# Mutating a nanobody against a glycosyltransferase 2-like domain

The surface covered by the nanobody on its target, a glycosyltransferase 2-like domain-containing protein, consisted mostly of loops, with a little helix and strand. It offered leucine, isoleucine and proline side chains alongside polar residues and exposed backbone.

Target sequence: MKDMPDVIVLRPNHRSSVAYAWNCCLREAWDRGADSALIVNNDIVFQPRAYENLLEVCREHPEYGIVSMAELPDDIPKFHGTTIVPGARFSAFLERRFIWDRVGGFDTRFRPAYWEDADFLRRSRDAGIPVGLTIRAACVHAHFGSTPGVIGRVRRDLYYRRNRRRYASKWGDDRR

Starting nanobody (VHH, 112 residues): EVQLVESGGGLVQAGGSLRLSCVASGIDVEYSIMAWYRQPPGNERDWVATIAGDETYYADSVKGRFTVSRDNAKNTLYLQMNSLEPEDTATYYCWDLQNGIWGQGTLVTVSS

In silico complex, binder last:
């Protein structure tokens, strides 16, 4: 397991995507011989004991290809009596090398963001590799983060719709 | 061994108030992520409120009416419920999210 204090910032030759950035970080971890890597988006703050609790959950579930932290408060309603549920939140997540070896990295055609997560999760499910979201390890967005303005929200909505269509085309879901 | 014991439930008229308590042992509520959930008759448990560190979070249905808090010296979690409505009728449970431990619940009945 990589320690958290080092941040590797990768600058691609072309406009990057979230998928590309995550893949660069994961490849670097694998090249350094890691069996797992914790990926954290830059605006995330951990709640108390989040890191050590995540590691405990990972030890308890060696079959999971990904274990992700729950993001407060949005993910709280998903937990009805268990501390782990199927699914993922790609704010802060631990990925094991073996899921990369089985299904590959994130599909970088989903740029700049959105639907790369759904695509990866579908490939994981098709490969029979469970992933989990745990409330035992929780995080929040930084308090100083701002809501995108009207133009920023419109731009994000356009990316979302375009990449939804790309996903549907890739998987044949836009045909009956 | 972790134990959570809820109390303070009862029958109350619409518009009234109640304060629920959850006494914890085997954990330290100051450093825990603690929540209140409720189970209306014949329904699933629904999230009500969470306290994590210095932050509190609320379901939309209770915002402005309910307040979650804790007393670290008594190792006790509280839920102050104001402006109660008949829809708030449920068994209320205290939950330690990090250990997955529930209390036994305390029944709140709000009459019209």
């Amino acid at each position: 397991m990589k320690d958290m204090p080092d941040v590797i910032v990768l600058r691609p030759n072309h406009r990057s995507s979230v998928a590309y950035a995550w893949n660069c970080c994961l490849r670097e971890a694998w090249d350094r011989g890691a069996d797992s890597a914790l990926i954290v988006n830059n605006d995330i703050v951990f709640q108390p004991r989040a890191y050590e609790n995540l590691l405990e959950v990972c030890r308890e579930h060696p079959e999971y290809g990904i274990v992700s932290m729950a993001e407060l408060p949005d993910d709280i309603p998903k937990f009805h009596g268990t501390t782990i549920v199927p699914g993922a939140r790609f704010s802060a997540f631990l990925e094991r090398r073996f899921i990369w070896d089985r299904v590959g990295g994130f599909d970088t055609r989903f740029r700049p963001a959105y639907w790369e997560d759904a695509d990866f999760l579908r490939r994981s499910r098709d490969a029979g590799i469970p992933v989990g979201l745990t409330i035992r390890a929780a995080c929040v967005h930084a308090h100083f983060g701002s809501t995108p303005g009207v133009i920023g929200r419109v731009r994000r909505d356009l990316y979302y719709r375009r990449n939804r269509r790309r996903y549907a085309s890739k998987w044949g879901d836009d045909r009956r | 061994e972790v134990q959570l014991v809820e109390s303070g439930g009862g029958l109350v008229q619409a518009g009234g108030s109640l304060r629920l308590s959850c006494v914890a042992s085997g954990i330290d509520v100051e450093y825990s992520i603690m929540a209140w959930y409720r189970q209306p008759p014949g329904n699933e448990r629904d999230w009500v409120a969470t306290i994590a560190g210095d932050e509190t979070y609320y379901a939309d249905s209770v915002k402005g009416r309910f307040t979650v808090s804790r007393d670290n010296a008594k190792n006790t979690l509280y839920l102050q419920m104001n402006s109660l409505e008949p829809e708030d009728t449920a068994t209320y449970y205290c939950w330690d999210l990090q250990n997955g431990i529930w209390g036994q619940g305390t029944l709140v009945t709000v009459s019209s």

All structures and outcomes here were computed, and none was checked by experiment. Residues are numbered sequentially along each chain, not by an antibody scheme. Each candidate was made from the best design so far, called the baseline.

In the starting model, binder framework residues Tyr37 and Arg45 hydrogen-bonded to the target stretch from Ile76 to His80. Binder Trp47, Trp95 and Trp102 lay against this stretch and its continuation to Thr82. CDR2 covered target Leu72, Pro73 and Ile76, while CDR3 reached Pro48, Ile135 and Arg136.

## Candidate 1: T56I and G100F

With T56I and G100F, the binder was predicted to bind less avidly. Binder Thr56 in CDR2 had made no consistent contact, and Gly100 in CDR3 had only grazed target Thr83. The candidate could not be placed reliably on the target, a result those sparse contacts did not explain.

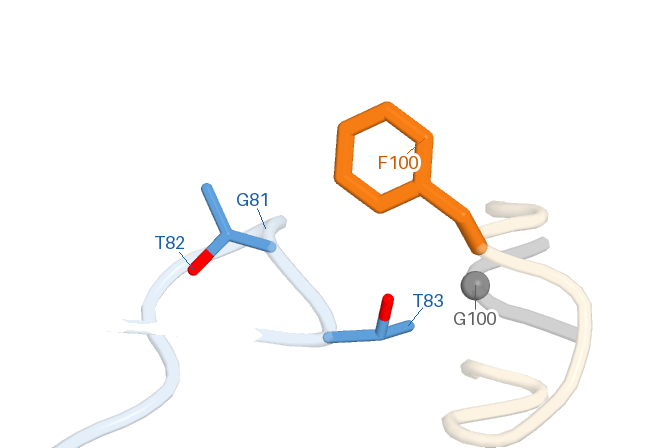
G100F near target Gly81, Thr82 and Thr83, with the old side chain gray, the new one orange and target residues blue. These views use one predicted model apiece and draw its polar contacts as dashes; the discussion ignores those that don't recur across predictions.

## Candidate 2: Y57F and Q98R

On this prediction, Y57F and Q98R made binding weaker. Binder Tyr57 had rested on target Leu72 and Pro73, while Gln98 had hydrogen-bonded to the backbone of target Pro48 and, through its own backbone, to Arg136. No dependable complex emerged. A new arginine near target Arg49 and Arg136 may have been repelled, though the lost tyrosine hydroxyl could also have mattered.

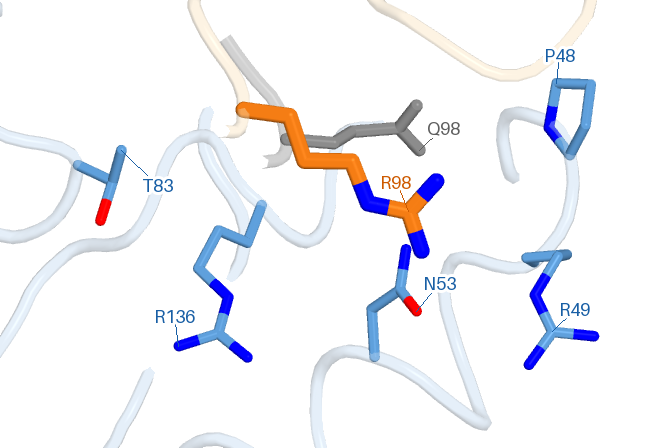
Q98R among target Pro48, Arg49, Asn53 and Arg136.

## Candidate 3: A52G and Y57S

Next came A52G and Y57S, which hurt predicted binding badly. Binder Ala52 had brushed target Gln47 and Leu72, beside the patch covered by binder Tyr57. Both mutations removed nonpolar bulk, probably leaving target Leu72 and Pro73 poorly covered, but the modelled arrangement was too uncertain to confirm this.

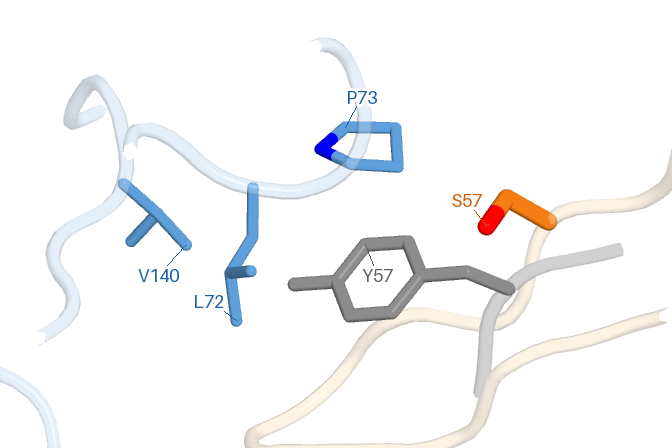
Y57S beside target Leu72, Pro73 and Val140.

## Candidate 4: E55P and Y57N

E55P and Y57N were expected to weaken the complex. Binder Glu55 had no steady partner on the target, and the candidate found no convincing position. Asparagine lacks the broad face that binder Tyr57 had laid on target Leu72 and Pro73, and proline may also have strained CDR2.

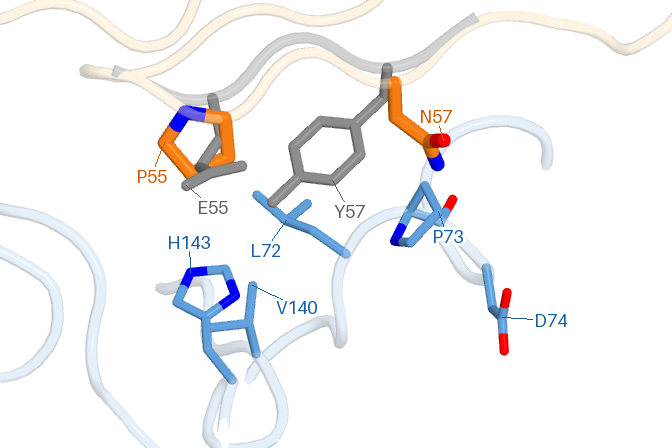
Y57N and E55P, laid onto the earlier design's pose, near target Leu72, Pro73, Asp74 and His143.

## Candidate 5: T50S and N99S

With T50S and N99S in place, the modelled binder underperformed the baseline. Binder Thr50 had sat against target Ile76, while binder Asn99 had skimmed target Thr83. The new contacts could not be established. Serine lacks threonine's methyl group, so poorer packing on Ile76 was plausible, although neither mutation was tested alone.

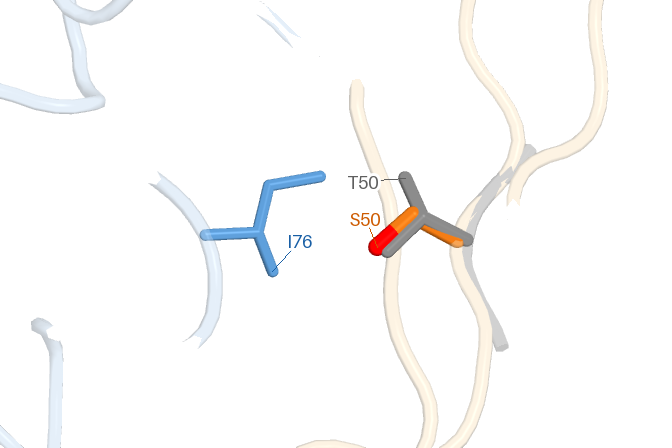
T50S next to target Ile76.

## Candidate 6: Y57W and G100D

Applied to the baseline, Y57W and G100D were roughly neutral for predicted binding. Binder Trp57 kept target Pro73 but lost Leu72, and binder Asp100 settled against target Thr83. Elsewhere, binder Trp95 lost its packing on target Phe79. The gains and losses appeared to cancel, and the starting design remained the baseline.

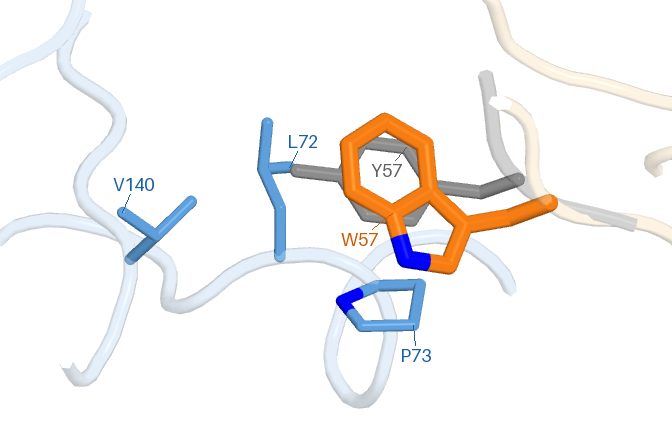
Y57W alongside target Leu72, Pro73 and Val140.

## Candidate 7: I33Y and T50G

With I33Y and T50G, the binder was predicted to bind far less avidly. Binder Ile33 in CDR1 had lightly touched target Ile135 and Ala138. No trustworthy placement was found for the candidate. Tyrosine may have crowded that space, while glycine removed the side chain that had met target Ile76.

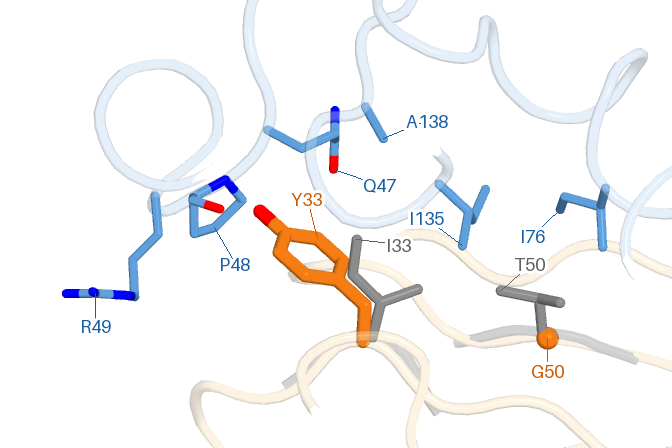
I33Y and T50G, laid onto the earlier design's pose, near target Gln47, Ile76, Ile135 and Ala138.

## Candidate 8: T50W and E55H

As computed, T50W and E55H made binding weaker. The binder's position became uncertain. Since binder Glu55 had made no lasting contact, the likelier cause was a tryptophan too large for the space Thr50 had filled against target Ile76, though the histidine could not be excluded.

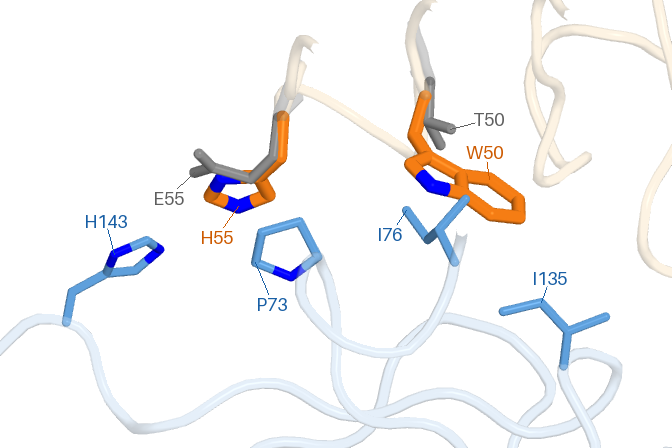
T50W and E55H, laid onto the earlier design's pose, near target Pro73, Ile76, Ile135 and His143.

## Candidate 9: Y57W and G100I

The next pair, Y57W and G100I, left predicted binding about the same. Binder Trp57 covered target Leu72 and Pro73 as tyrosine had, and binder Ile100 leaned on target Thr83. A large aromatic again seemed acceptable at position 57, while reaching Thr83 brought no evident benefit. The baseline was retained.

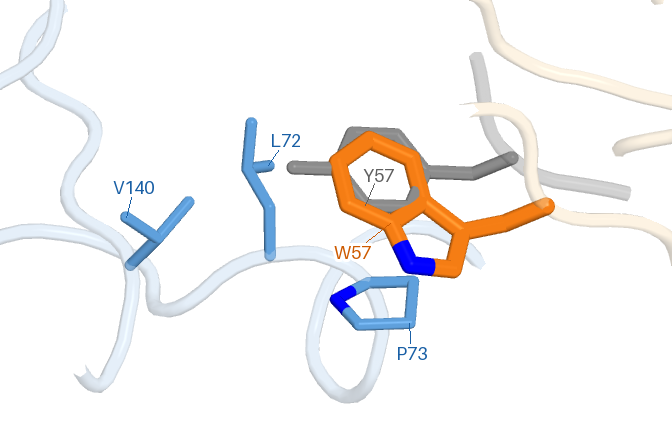
Y57W with target Leu72, Pro73 and Val140.

## Candidate 10: A52G and Q98N

A52G and Q98N were expected to weaken the complex greatly. No clear binding arrangement survived. Asparagine is one methylene shorter than glutamine, so binder residue 98 may have fallen short of the target Pro48 backbone. Glycine at binder position 52 removed a methyl near target Gln47 and Leu72 and may have loosened CDR2.

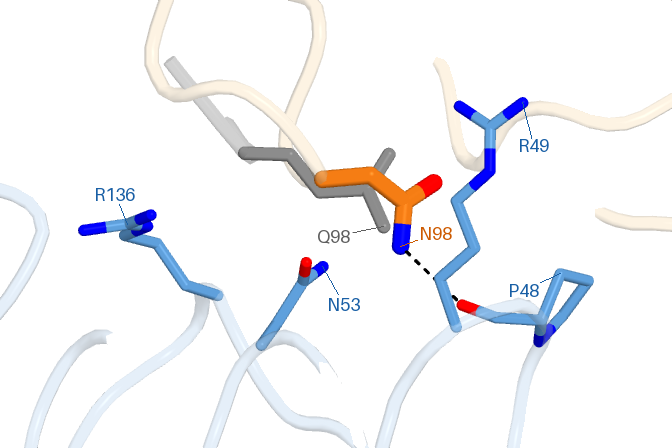
Q98N near target Pro48, Arg49, Asn53 and Arg136.

## Candidate 11: I33Y and E55I

With I33Y and E55I in place, the binder fell short of the baseline in the prediction. Its placement was again unreliable. A second setback involving binder Tyr33 suggested limited room near target Ile135 and Ala138, although replacing the charged binder Glu55 with a hydrophobic residue may have contributed.

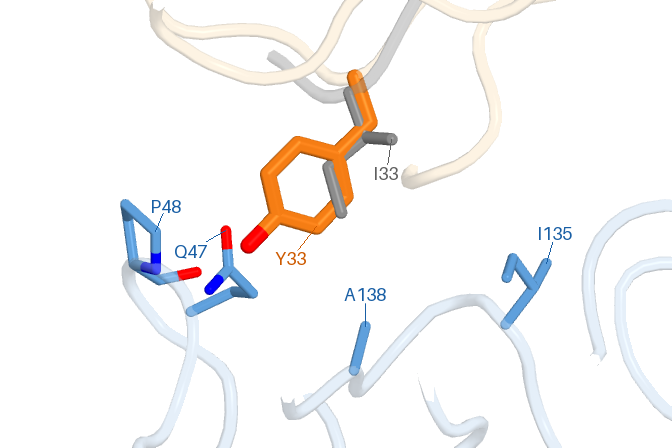
I33Y among target Gln47, Pro48, Ile135 and Ala138.

## Candidate 12: A52S and Y57W

Applied to the baseline, A52S and Y57W favored predicted binding. Where alanine had made only glancing contact, binder Ser52 hydrogen-bonded to target Gln47. The larger ring system of binder Trp57 covered target Leu72 and Pro73 and extended to Val140, and binder Tyr37 gained packing on target Phe79.

Y57W had been neutral alongside mutations at position 100, which pointed to the serine hydroxyl or to the combination without separating the two. Both mutations entered the new baseline.

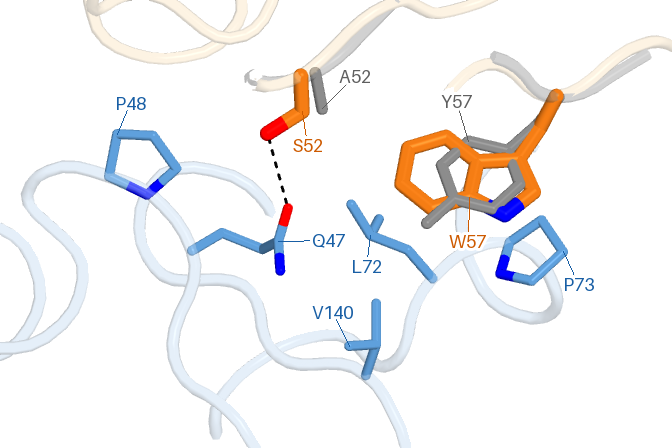
Y57W and A52S with target Gln47, Leu72, Pro73 and Val140.

## Candidate 13: Y31N and I33L

With Y31N and I33L, the binder was predicted to bind more avidly. Binder Tyr31 had grazed target Pro48 and Arg49, whereas Asn31 grazed only Pro48. Binder Ile33 had rested on target Gln47 in the current baseline, and Leu33 met target Leu72 instead. Leucine's different branching may have allowed a better hydrophobic match, but its share of the gain was not isolated. Both mutations were carried forward.

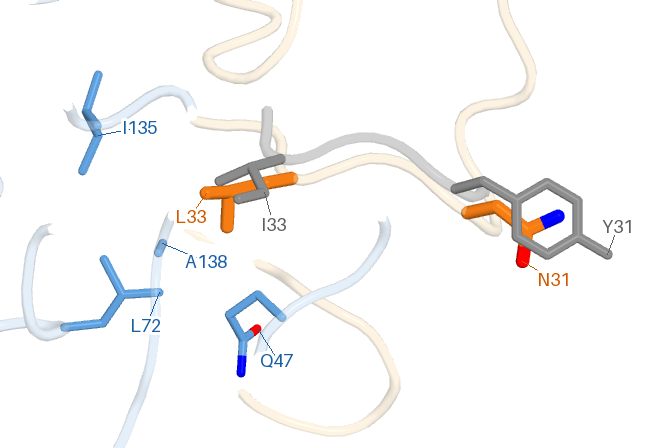
I33L and Y31N near target Gln47, Leu72, Ile135 and Ala138.

## Candidate 14: L97I and Q98F

On this prediction, L97I and Q98F made little difference to binding. Binder Ile97 lay against target Ile135, as leucine had. Binder Phe98 gave up the hydrogen bond to target Pro48, kept the backbone bond to Arg136, and spread over Pro48, Arg49 and Arg136. The added packing apparently offset the lost bond, and the baseline stood.

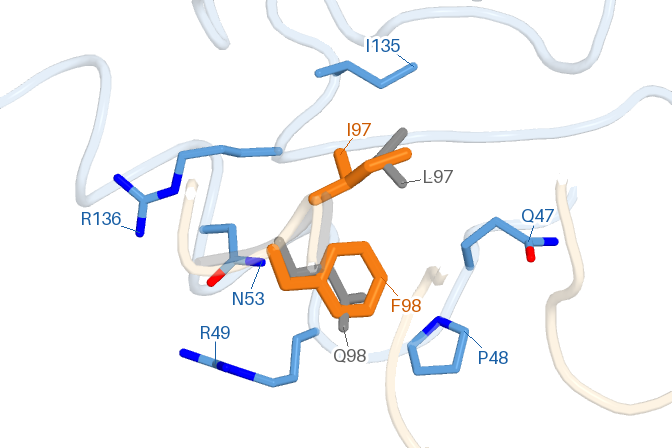
Q98F and L97I beside target Pro48, Arg49, Ile135 and Arg136.

## Candidate 15: L97I and Q98T

Then came L97I with Q98T, which helped predicted binding. Binder Ile97 stayed on target Ile135 and added a backbone hydrogen bond to Arg136. Binder Thr98 lost glutamine's bond to target Pro48 but nestled against Pro48 and Arg49, with its backbone bonding to Asn53 and Arg136. In the binder framework, Glu44 and Asp46 gained hydrogen bonds to target His80, while Tyr37 lost its bond to target Ile76 and Trp95 its packing on target Phe79.

The previous candidate shared L97I, so the advantage over it came from threonine in place of phenylalanine. The compact side chain may have let the CDR3 backbone sit closer. This candidate became the baseline.

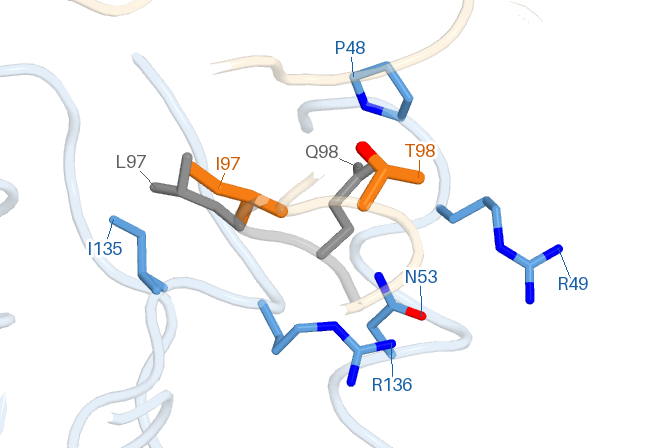
Q98T and L97I with target Pro48, Arg49, Asn53, Ile135 and Arg136.

## Candidate 16: S52T and I97F

S52T and I97F were expected to weaken the complex severely. Binder Thr52 preserved the hydrogen bond to target Gln47. Binder Phe97 still met target Ile135 but lost the backbone bond to Arg136, and binder Glu44 and Asp46 let go of target His80. The bulky ring may have shifted the nanobody, though threonine's extra methyl could also have played a part. Neither mutation was kept.

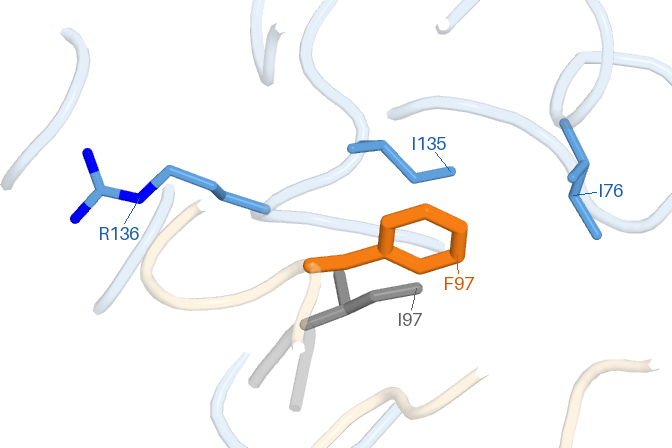
I97F near target Ile76, Ile135 and Arg136.

## The design with Y31N, I33L, A52S, Y57W, L97I and Q98T

Candidate 15 was the best overall. It was predicted to bind far better than the starting nanobody, and its interface was modelled with confidence.

Final sequence: EVQLVESGGGLVQAGGSLRLSCVASGIDVENSLMAWYRQPPGNERDWVATISGDETWYADSVKGRFTVSRDNAKNTLYLQMNSLEPEDTATYYCWDITNGIWGQGTLVTVSS

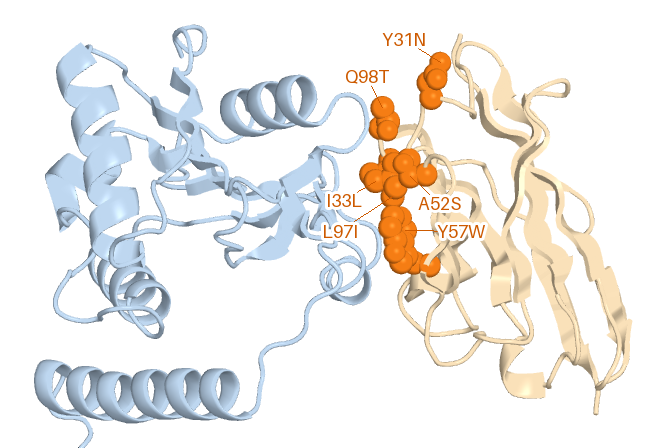
The whole final complex, with the target pale blue, the binder pale orange and side chains that differ from the start as orange spheres.

## What this target wants from a binder

The predictions favored a large aromatic at binder position 57, with tryptophan covering target Leu72, Pro73 and Val140. Nearby they favored serine at 52 to hydrogen-bond to target Gln47, leucine at 33 against target Leu72, and the original threonine at 50 against target Ile76.

In CDR3, compact branched residues did best. Binder Ile97 and Thr98 covered target Ile135, Pro48 and Arg49 while leaving the backbone able to bond to Arg136 and Asn53. The framework also carried the interface: binder Glu44, Arg45 and Asp46 made polar contacts with target His80, Tyr37 bonded to the target Phe79 backbone, and Trp47 lay on target Ile76 and Pro77.

The predictions disfavored candidates with small polar residues at binder position 57, glycine at 52, tyrosine at 33, smaller or much larger residues at 50, phenylalanine at 97, or arginine or asparagine at 98. Changes at 55, 56, 99 and 100 never accompanied a gain. Because mutations came in pairs, these preferences remained inferences, best supported where the same pattern recurred with different partners.